# Side-chain swaps in a minibinder against a chemotaxis signal transduction protein

The target was a chemotaxis signal transduction protein from Gemmatimonadota, possibly a single domain of it. Its site combined largely hydrophobic strands with a proline-rich loop and several charged residues.

Target sequence: MSVLAVHAGGAEFGIPADRVREVLRPPPLTRVPAPPPGILGVAQVRGTVLAVMDLGARLGMAPVASDGRLVVVWGRGREAVGLLVDRVVGLAEAEDGESAPPAEAEAALPAGWLAGVSAPAPGRRVALLHLERVLGEEAT

Starting 67-residue minibinder: SLRRYLRKVEELYRKQRYLIEKMRRHYGGKPRDLREVIRRIRRRYRRLYEEAYEQYLRDIRNGRDDD

In silico complex, binder last:
């Protein structure tokens, strides 16, 4: 399957490419007080207001250290959510025959959030996420 | 749930922004008064965001705790 590879929390993650609406420089962020873990606030993208998560913080890892990139994804019901990441690597193909067992950091993710680990090249690990779990959407 | 919380926060932000923009037009020649009104709006909306989070906590507790 095709994924958008990103860096967050000191690791590389794959987001299903068909769930990515767009990638942009982060617009001004309006913080909300005392949000749930990983939630930063809201941003306006082309006149639409959407919530923003820090992907690293959402996964229990380091938050974005600098400007980063905003990856806007489709949630259930075509709702948009912004994922703040450190940087976008690009599109990659995740193949079943190149799966690897999880490393310590990947195994520490909440149950059901890791779909697998792709090793598309020597020395490269791309952790594949169940995006609906990360976004807090209930499975059907 | 988290989705309900996020929708509420988006709604509150739209309302807060509209109100602040309206007050800037109304108080354009009175910068001290404008600053005071904006401070009151921000205080009110801070409480509304906190209430949205409190509702989120109640929602997840009811889904996990039968008590």

Binder helix 1 lay across target strand residues V42, V49 and A51 and reached E79, while helix 2 met the target loop from V32 to P36. All structures and binding outcomes described here were computed, and none was measured. Each round made one or two swaps in the incumbent, the best design up to that point.

## Round 1: E10Y

E10Y reduced predicted binding. On helix 1, E10 had rested against target V49 and L50 and hydrogen-bonded to the A51 backbone. The variant could not be placed reliably, so loss of that bond was only a possible cause.

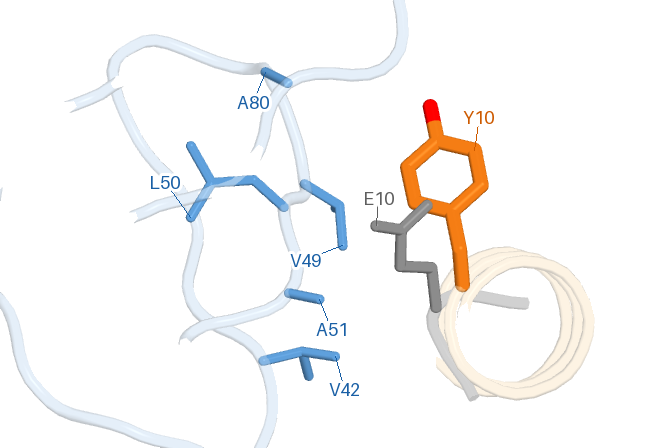
E10Y near target V49, L50 and A51, with the old side chain gray, the new one orange and target residues blue. Dashes in these pictures mark polar contacts in a single prediction; the discussion ignores those that don't recur across predictions.

## Round 2: Y13I

Predicted binding fell sharply with Y13I. The helix 1 tyrosine had covered target T30, V42 and V49, and no dependable complex emerged without it. A shorter, branched side chain probably could not span this patch.

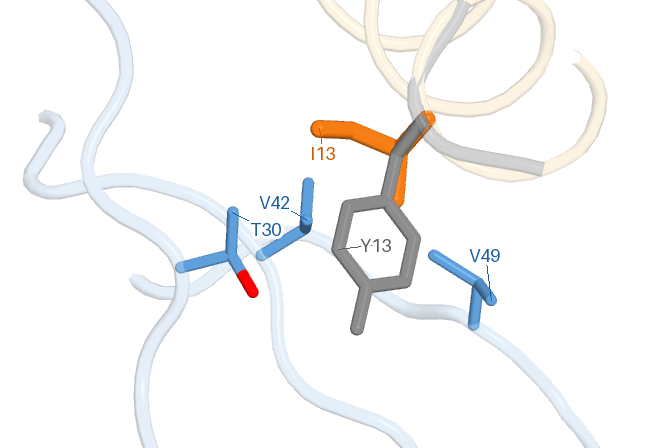
Y13I beside target T30, V42 and V49.

## Round 3: R7K

R7K left predicted binding about unchanged. Lysine preserved the salt bridge from helix 1 to target E79, suggesting that either positive side chain could serve. The incumbent kept R7.

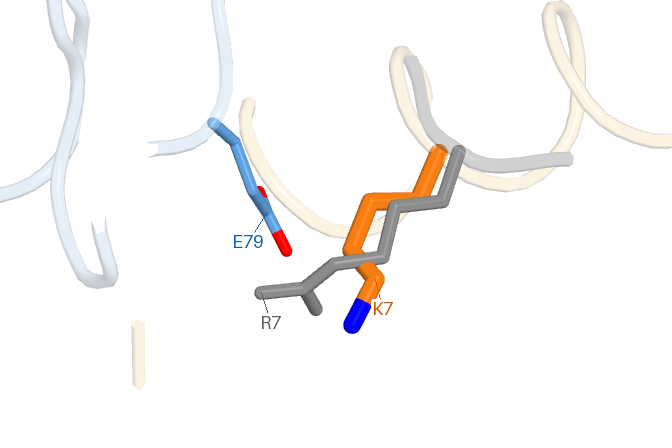
R7K beside target E79.

## Round 4: Y5F

Y5F was expected to hurt binding greatly. Y5, on helix 1, had leaned on target P36, and the variant's placement was uncertain. Only a hydroxyl was removed, and the contacts did not explain so large an effect.

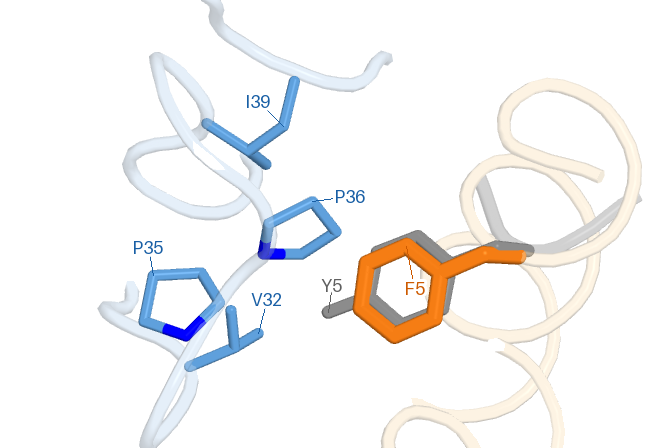
Y5F with target V32, P35, P36 and I39.

## Round 5: Y13R and Y49L

Together, Y13R and Y49L greatly reduced predicted binding. Y13 had covered the patch around target V42, and Y49 on helix 2 had met target V32 and P33. No reliable arrangement was found, plausibly because aromatic packing was lost from both helices, although the swaps were not separated.

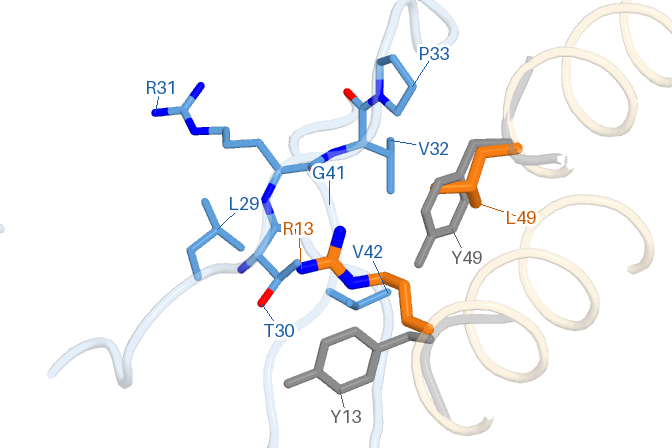
Y13R and Y49L laid onto the earlier design's pose, near target T30, V32, P33 and V42.

## Round 6: L2I

With L2I, predicted binding was essentially the same. At the start of helix 1, isoleucine touched target P36, I39 and G136 just as its isomer leucine had. L2 was retained.

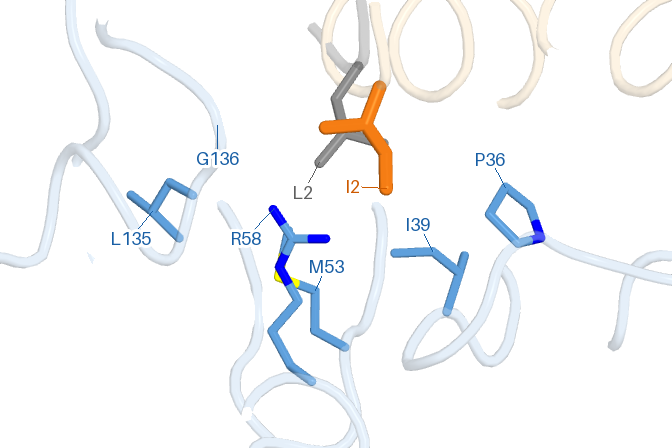
L2I among target P36, I39 and G136.

## Round 7: Y13H and Y53D

The pairing of Y13H and Y53D was expected to hurt binding severely. The tyrosines had contacted the target's V42 patch and, from helix 2, its P35 and P36. The variant had no trustworthy placement; a smaller polar ring or a new charge might have suited these nonpolar surfaces poorly.

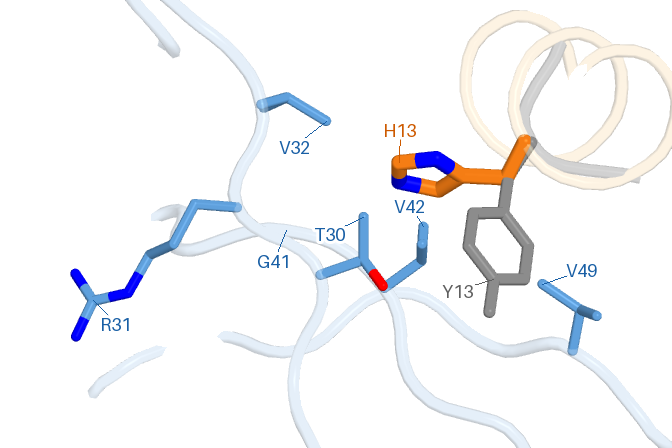
Y13H laid onto the earlier design's pose, near target T30, V42 and V49.

## Round 8: L6M and E10R

L6M with E10R improved predicted binding, and both swaps entered the incumbent. On helix 1, methionine kept leucine's contacts with target I39 and A51 and also reached V81. Arginine still lay against target V49 and L50, but traded glutamate's hydrogen bond to the A51 backbone for one to the V49 backbone and added a salt bridge with E79.

Deeper hydrophobic packing, better charge pairing or both could have supplied the gain, which came although binder R3 lost contact with target E137.

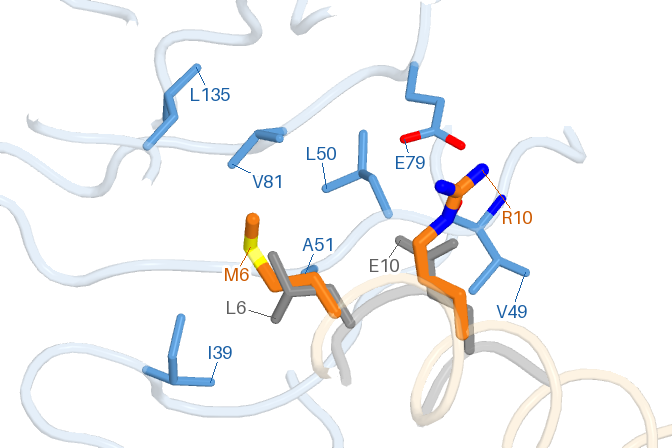
L6M and E10R with target I39, V49, A51, E79 and V81.

## Round 9: Y13F and Y56F

Predicted binding was reduced by Y13F with Y56F. F13 still covered target T30, V42 and V49, and F56 on helix 2 still met target P36. The preserved contacts left the cost of removing the hydroxyls unexplained.

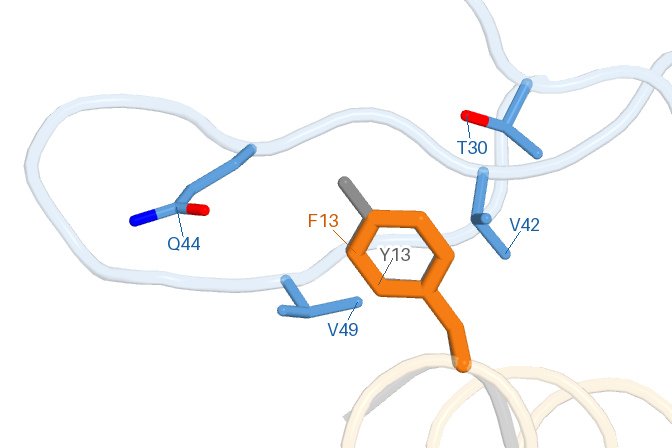
Y13F beside target T30, V42, Q44 and V49.

## Round 10: L2F and M6Y

Combining L2F and M6Y caused a large drop in predicted binding. L2 and M6 had both pressed against target I39, and the variant could not be positioned with confidence. Introducing bulky rings together may have crowded this region.

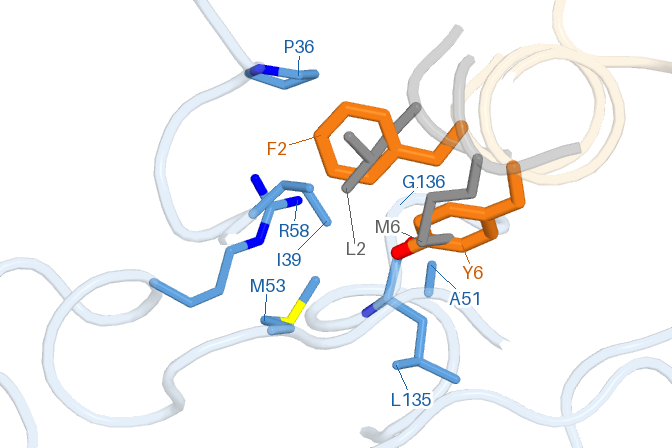
L2F and M6Y near target P36, I39, A51 and G136.

## Round 11: M6F and Y56Q

M6F with Y56Q made little difference to predicted binding, and the incumbent stood. Phenylalanine matched methionine's contacts with target I39, A51 and V81, so a ring could apparently fit there, while Q56 only grazed target P36, where tyrosine had packed.

Elsewhere, binder L2 gained a backbone hydrogen bond with target G136 and binder R3 regained target E137, but binder R10 lost its bond to the target V49 backbone. These shifts may have cancelled out.

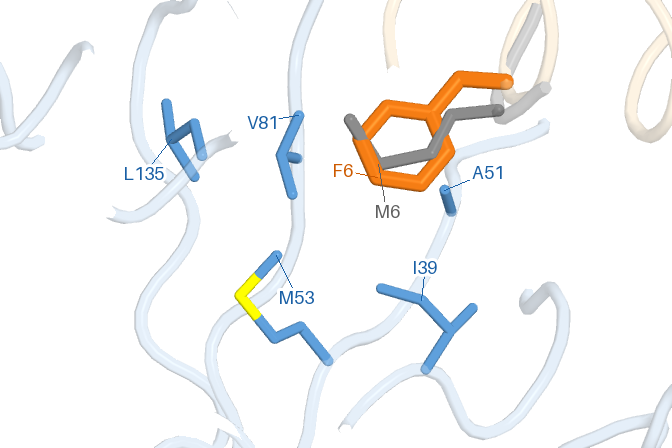
M6F among target I39, A51 and V81.

## Round 12: R3P

R3P was expected to help binding and was carried forward. Arginine had formed a salt bridge with target E79 but also sat against the like-charged target R76. Proline instead nestled against target G136 and E137. Relief of repulsion probably contributed, and proline is generally well tolerated in the first turn of a helix.

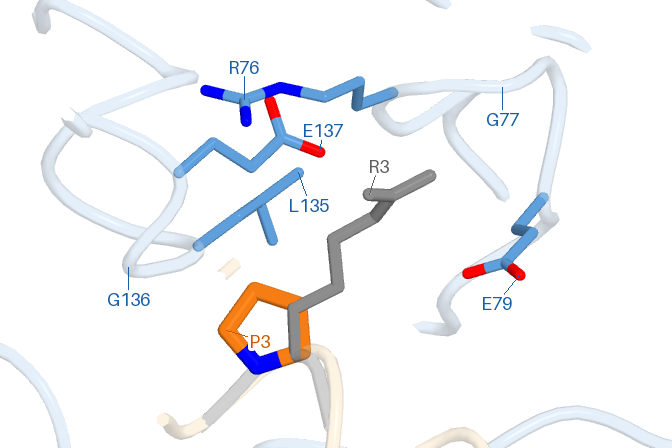
R3P near target R76, E79, G136 and E137.

## Round 13: Y13T and R17A

Y13T and R17A together reduced predicted binding. Threonine kept contact with target V42 but no longer reached T30 or V49, and alanine removed the hydrogen bond from helix 1 to target Q44. Either loss could have been responsible.

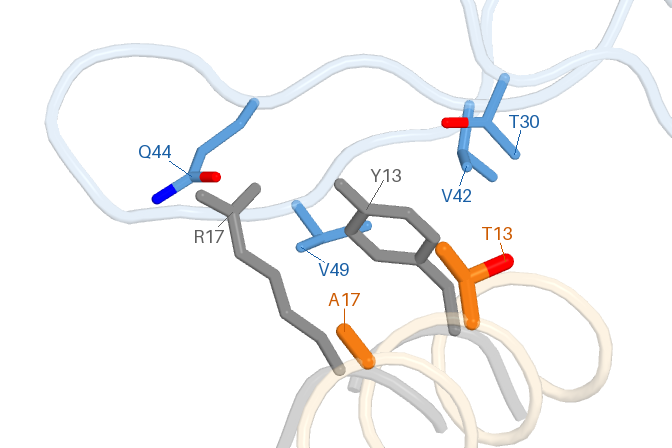
Y13T and R17A with target T30, V42, Q44 and V49.

## Round 14: Y53S

Predicted binding improved with Y53S, which joined the incumbent. Tyrosine had lain along target A34, P35 and P36, whereas serine touched A34 and hydrogen-bonded to the backbone of P33 and A34. Proline-rich loops often expose carbonyl groups, and a short hydroxyl side chain appeared well placed to use them.

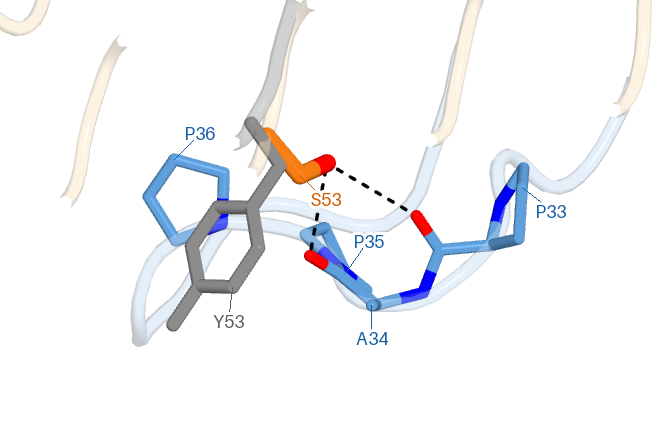
Y53S beside target P33, A34, P35 and P36.

## Round 15: V9I and L57R

V9I with L57R improved predicted binding, and both were kept. On helix 1, the slightly larger isoleucine maintained valine's contact with target V42. On helix 2, L57 had made no lasting contact, but arginine hydrogen-bonded to the target A34 backbone, while binder S53 stopped packing against A34. The new bond was a plausible source of the gain, though neither swap was tested alone.

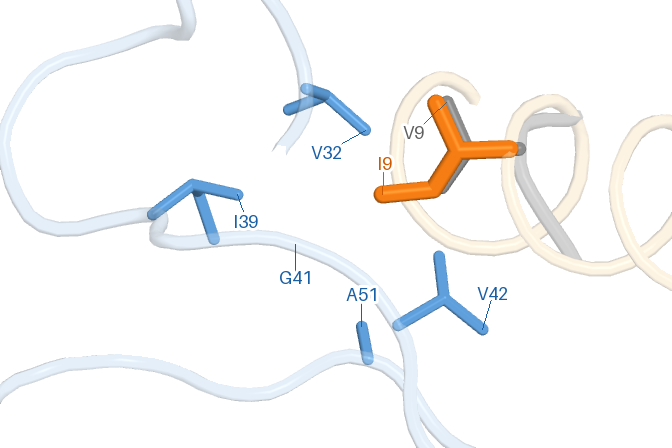
V9I among target V32, I39, V42 and A51.

## Round 16: R46D

R46D was expected neither to help nor to hurt appreciably, and was not adopted. Both side chains merely brushed target P33 from helix 2, which probably explained why charge reversal was tolerated.

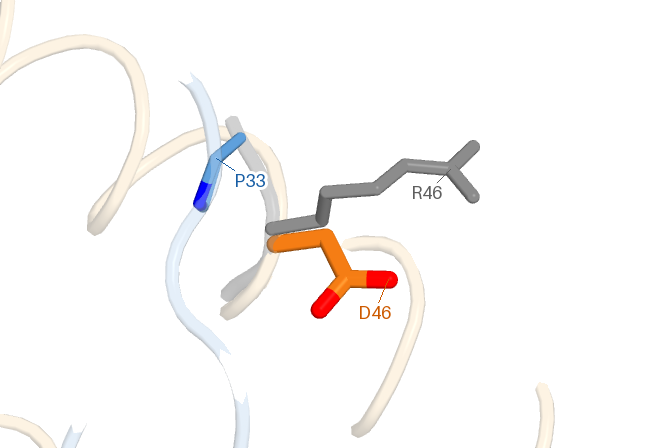
R46D near target P33.

## Round 17: Y13F and E51A

Predicted binding was about unchanged by Y13F with E51A, and neither was kept. F13 preserved the packing on target T30, V42 and V49, and position 51 on helix 2 had no stable contact in either form. Binder I9 and R17 gained packing against target V32 and Q44, respectively. The result hinted that Y56F had caused the loss in round 9, although the incumbents differed.

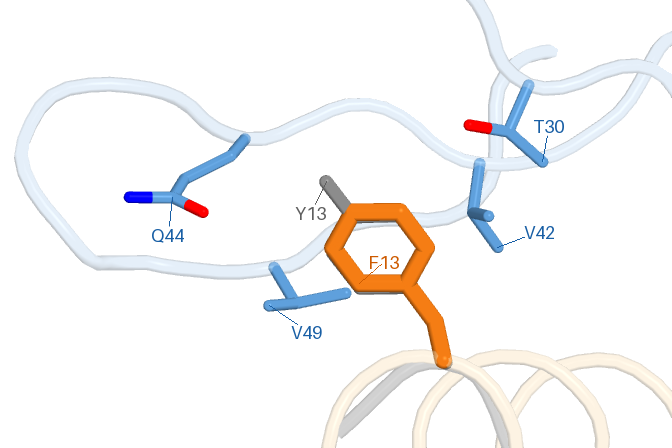
Y13F with target T30, V42, Q44 and V49.

## Round 18: R10W and E50M

R10W with E50M was expected to hurt binding. Tryptophan kept the packing and backbone hydrogen bond at target V49 but lost L50 and the E79 salt bridge. On helix 2, M50 retained glutamate's contact with target P33, and both it and binder S53 gained packing on target A34. That packing apparently did not offset the losses at position 10.

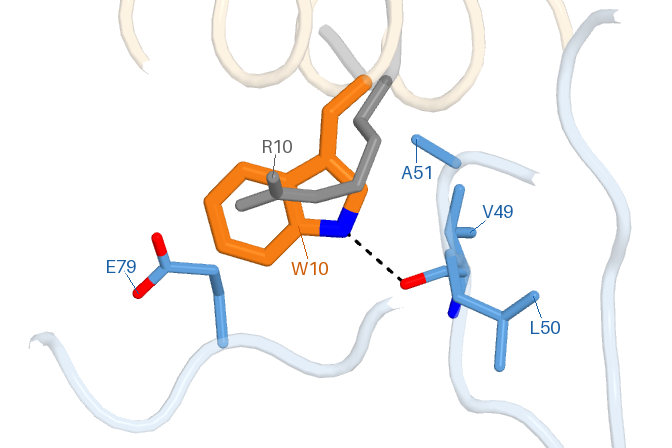
R10W beside target V49, L50, A51 and E79.

## Round 19: R47K

R47K had no clear effect on predicted binding, so R47 remained. Neither side chain at this helix 2 position engaged the target consistently, and the charge was conserved. Binder I9 picked up a contact with target V32 without evident benefit.

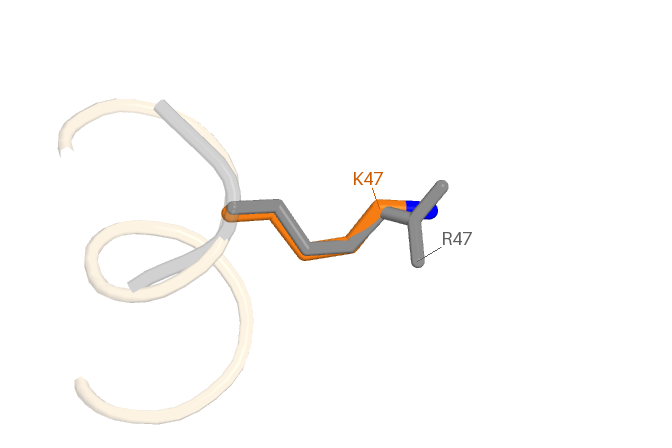
R47K, with no target residue close enough to be drawn.

## The design carrying R3P, L6M, V9I, E10R, Y53S and L57R

The best design overall was the incumbent from round 15. Its predicted binding was greatly improved over the start, and its interface was modelled with confidence.

Final sequence: SLPRYMRKIRELYRKQRYLIEKMRRHYGGKPRDLREVIRRIRRRYRRLYEEASEQYRRDIRNGRDDD

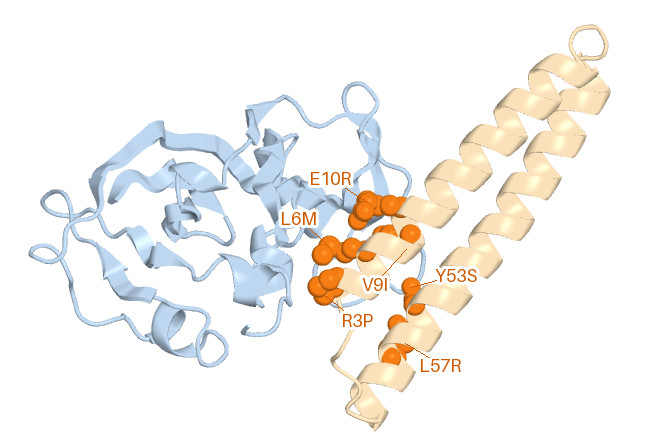
The final complex, with the target pale blue, the binder pale orange and side chains that differ from the start as orange spheres.

## What the predictions favored

On helix 1, the predictions favored hydrophobic side chains at positions 2, 6 and 9 over the target surface formed by I39, V42, A51 and V81, along with tyrosine at 5 and a six-membered aromatic ring at 13. Positive residues at 7 and 10 paired with target E79, while proline at 3 avoided a like charge beside target R76. Binder R14 and R17 extended the interface at target V49 and Q44.

On helix 2, the favored design combined packing from Y49, E50 and Y56 against the proline-rich loop with hydrogen bonds to its backbone, from a small serine at 53 and a long arginine at 57. Positions 46, 47 and 51 appeared tolerant of the swaps tried.

The clearest swaps to avoid were Y5F, Y13I and E10Y, each of which reduced predicted binding alone. Paired swaps argued, less certainly, against arginine, histidine or threonine at 13, tryptophan at 10, aspartate at 53, phenylalanine at 56, and aromatic rings at 2 and 6 together.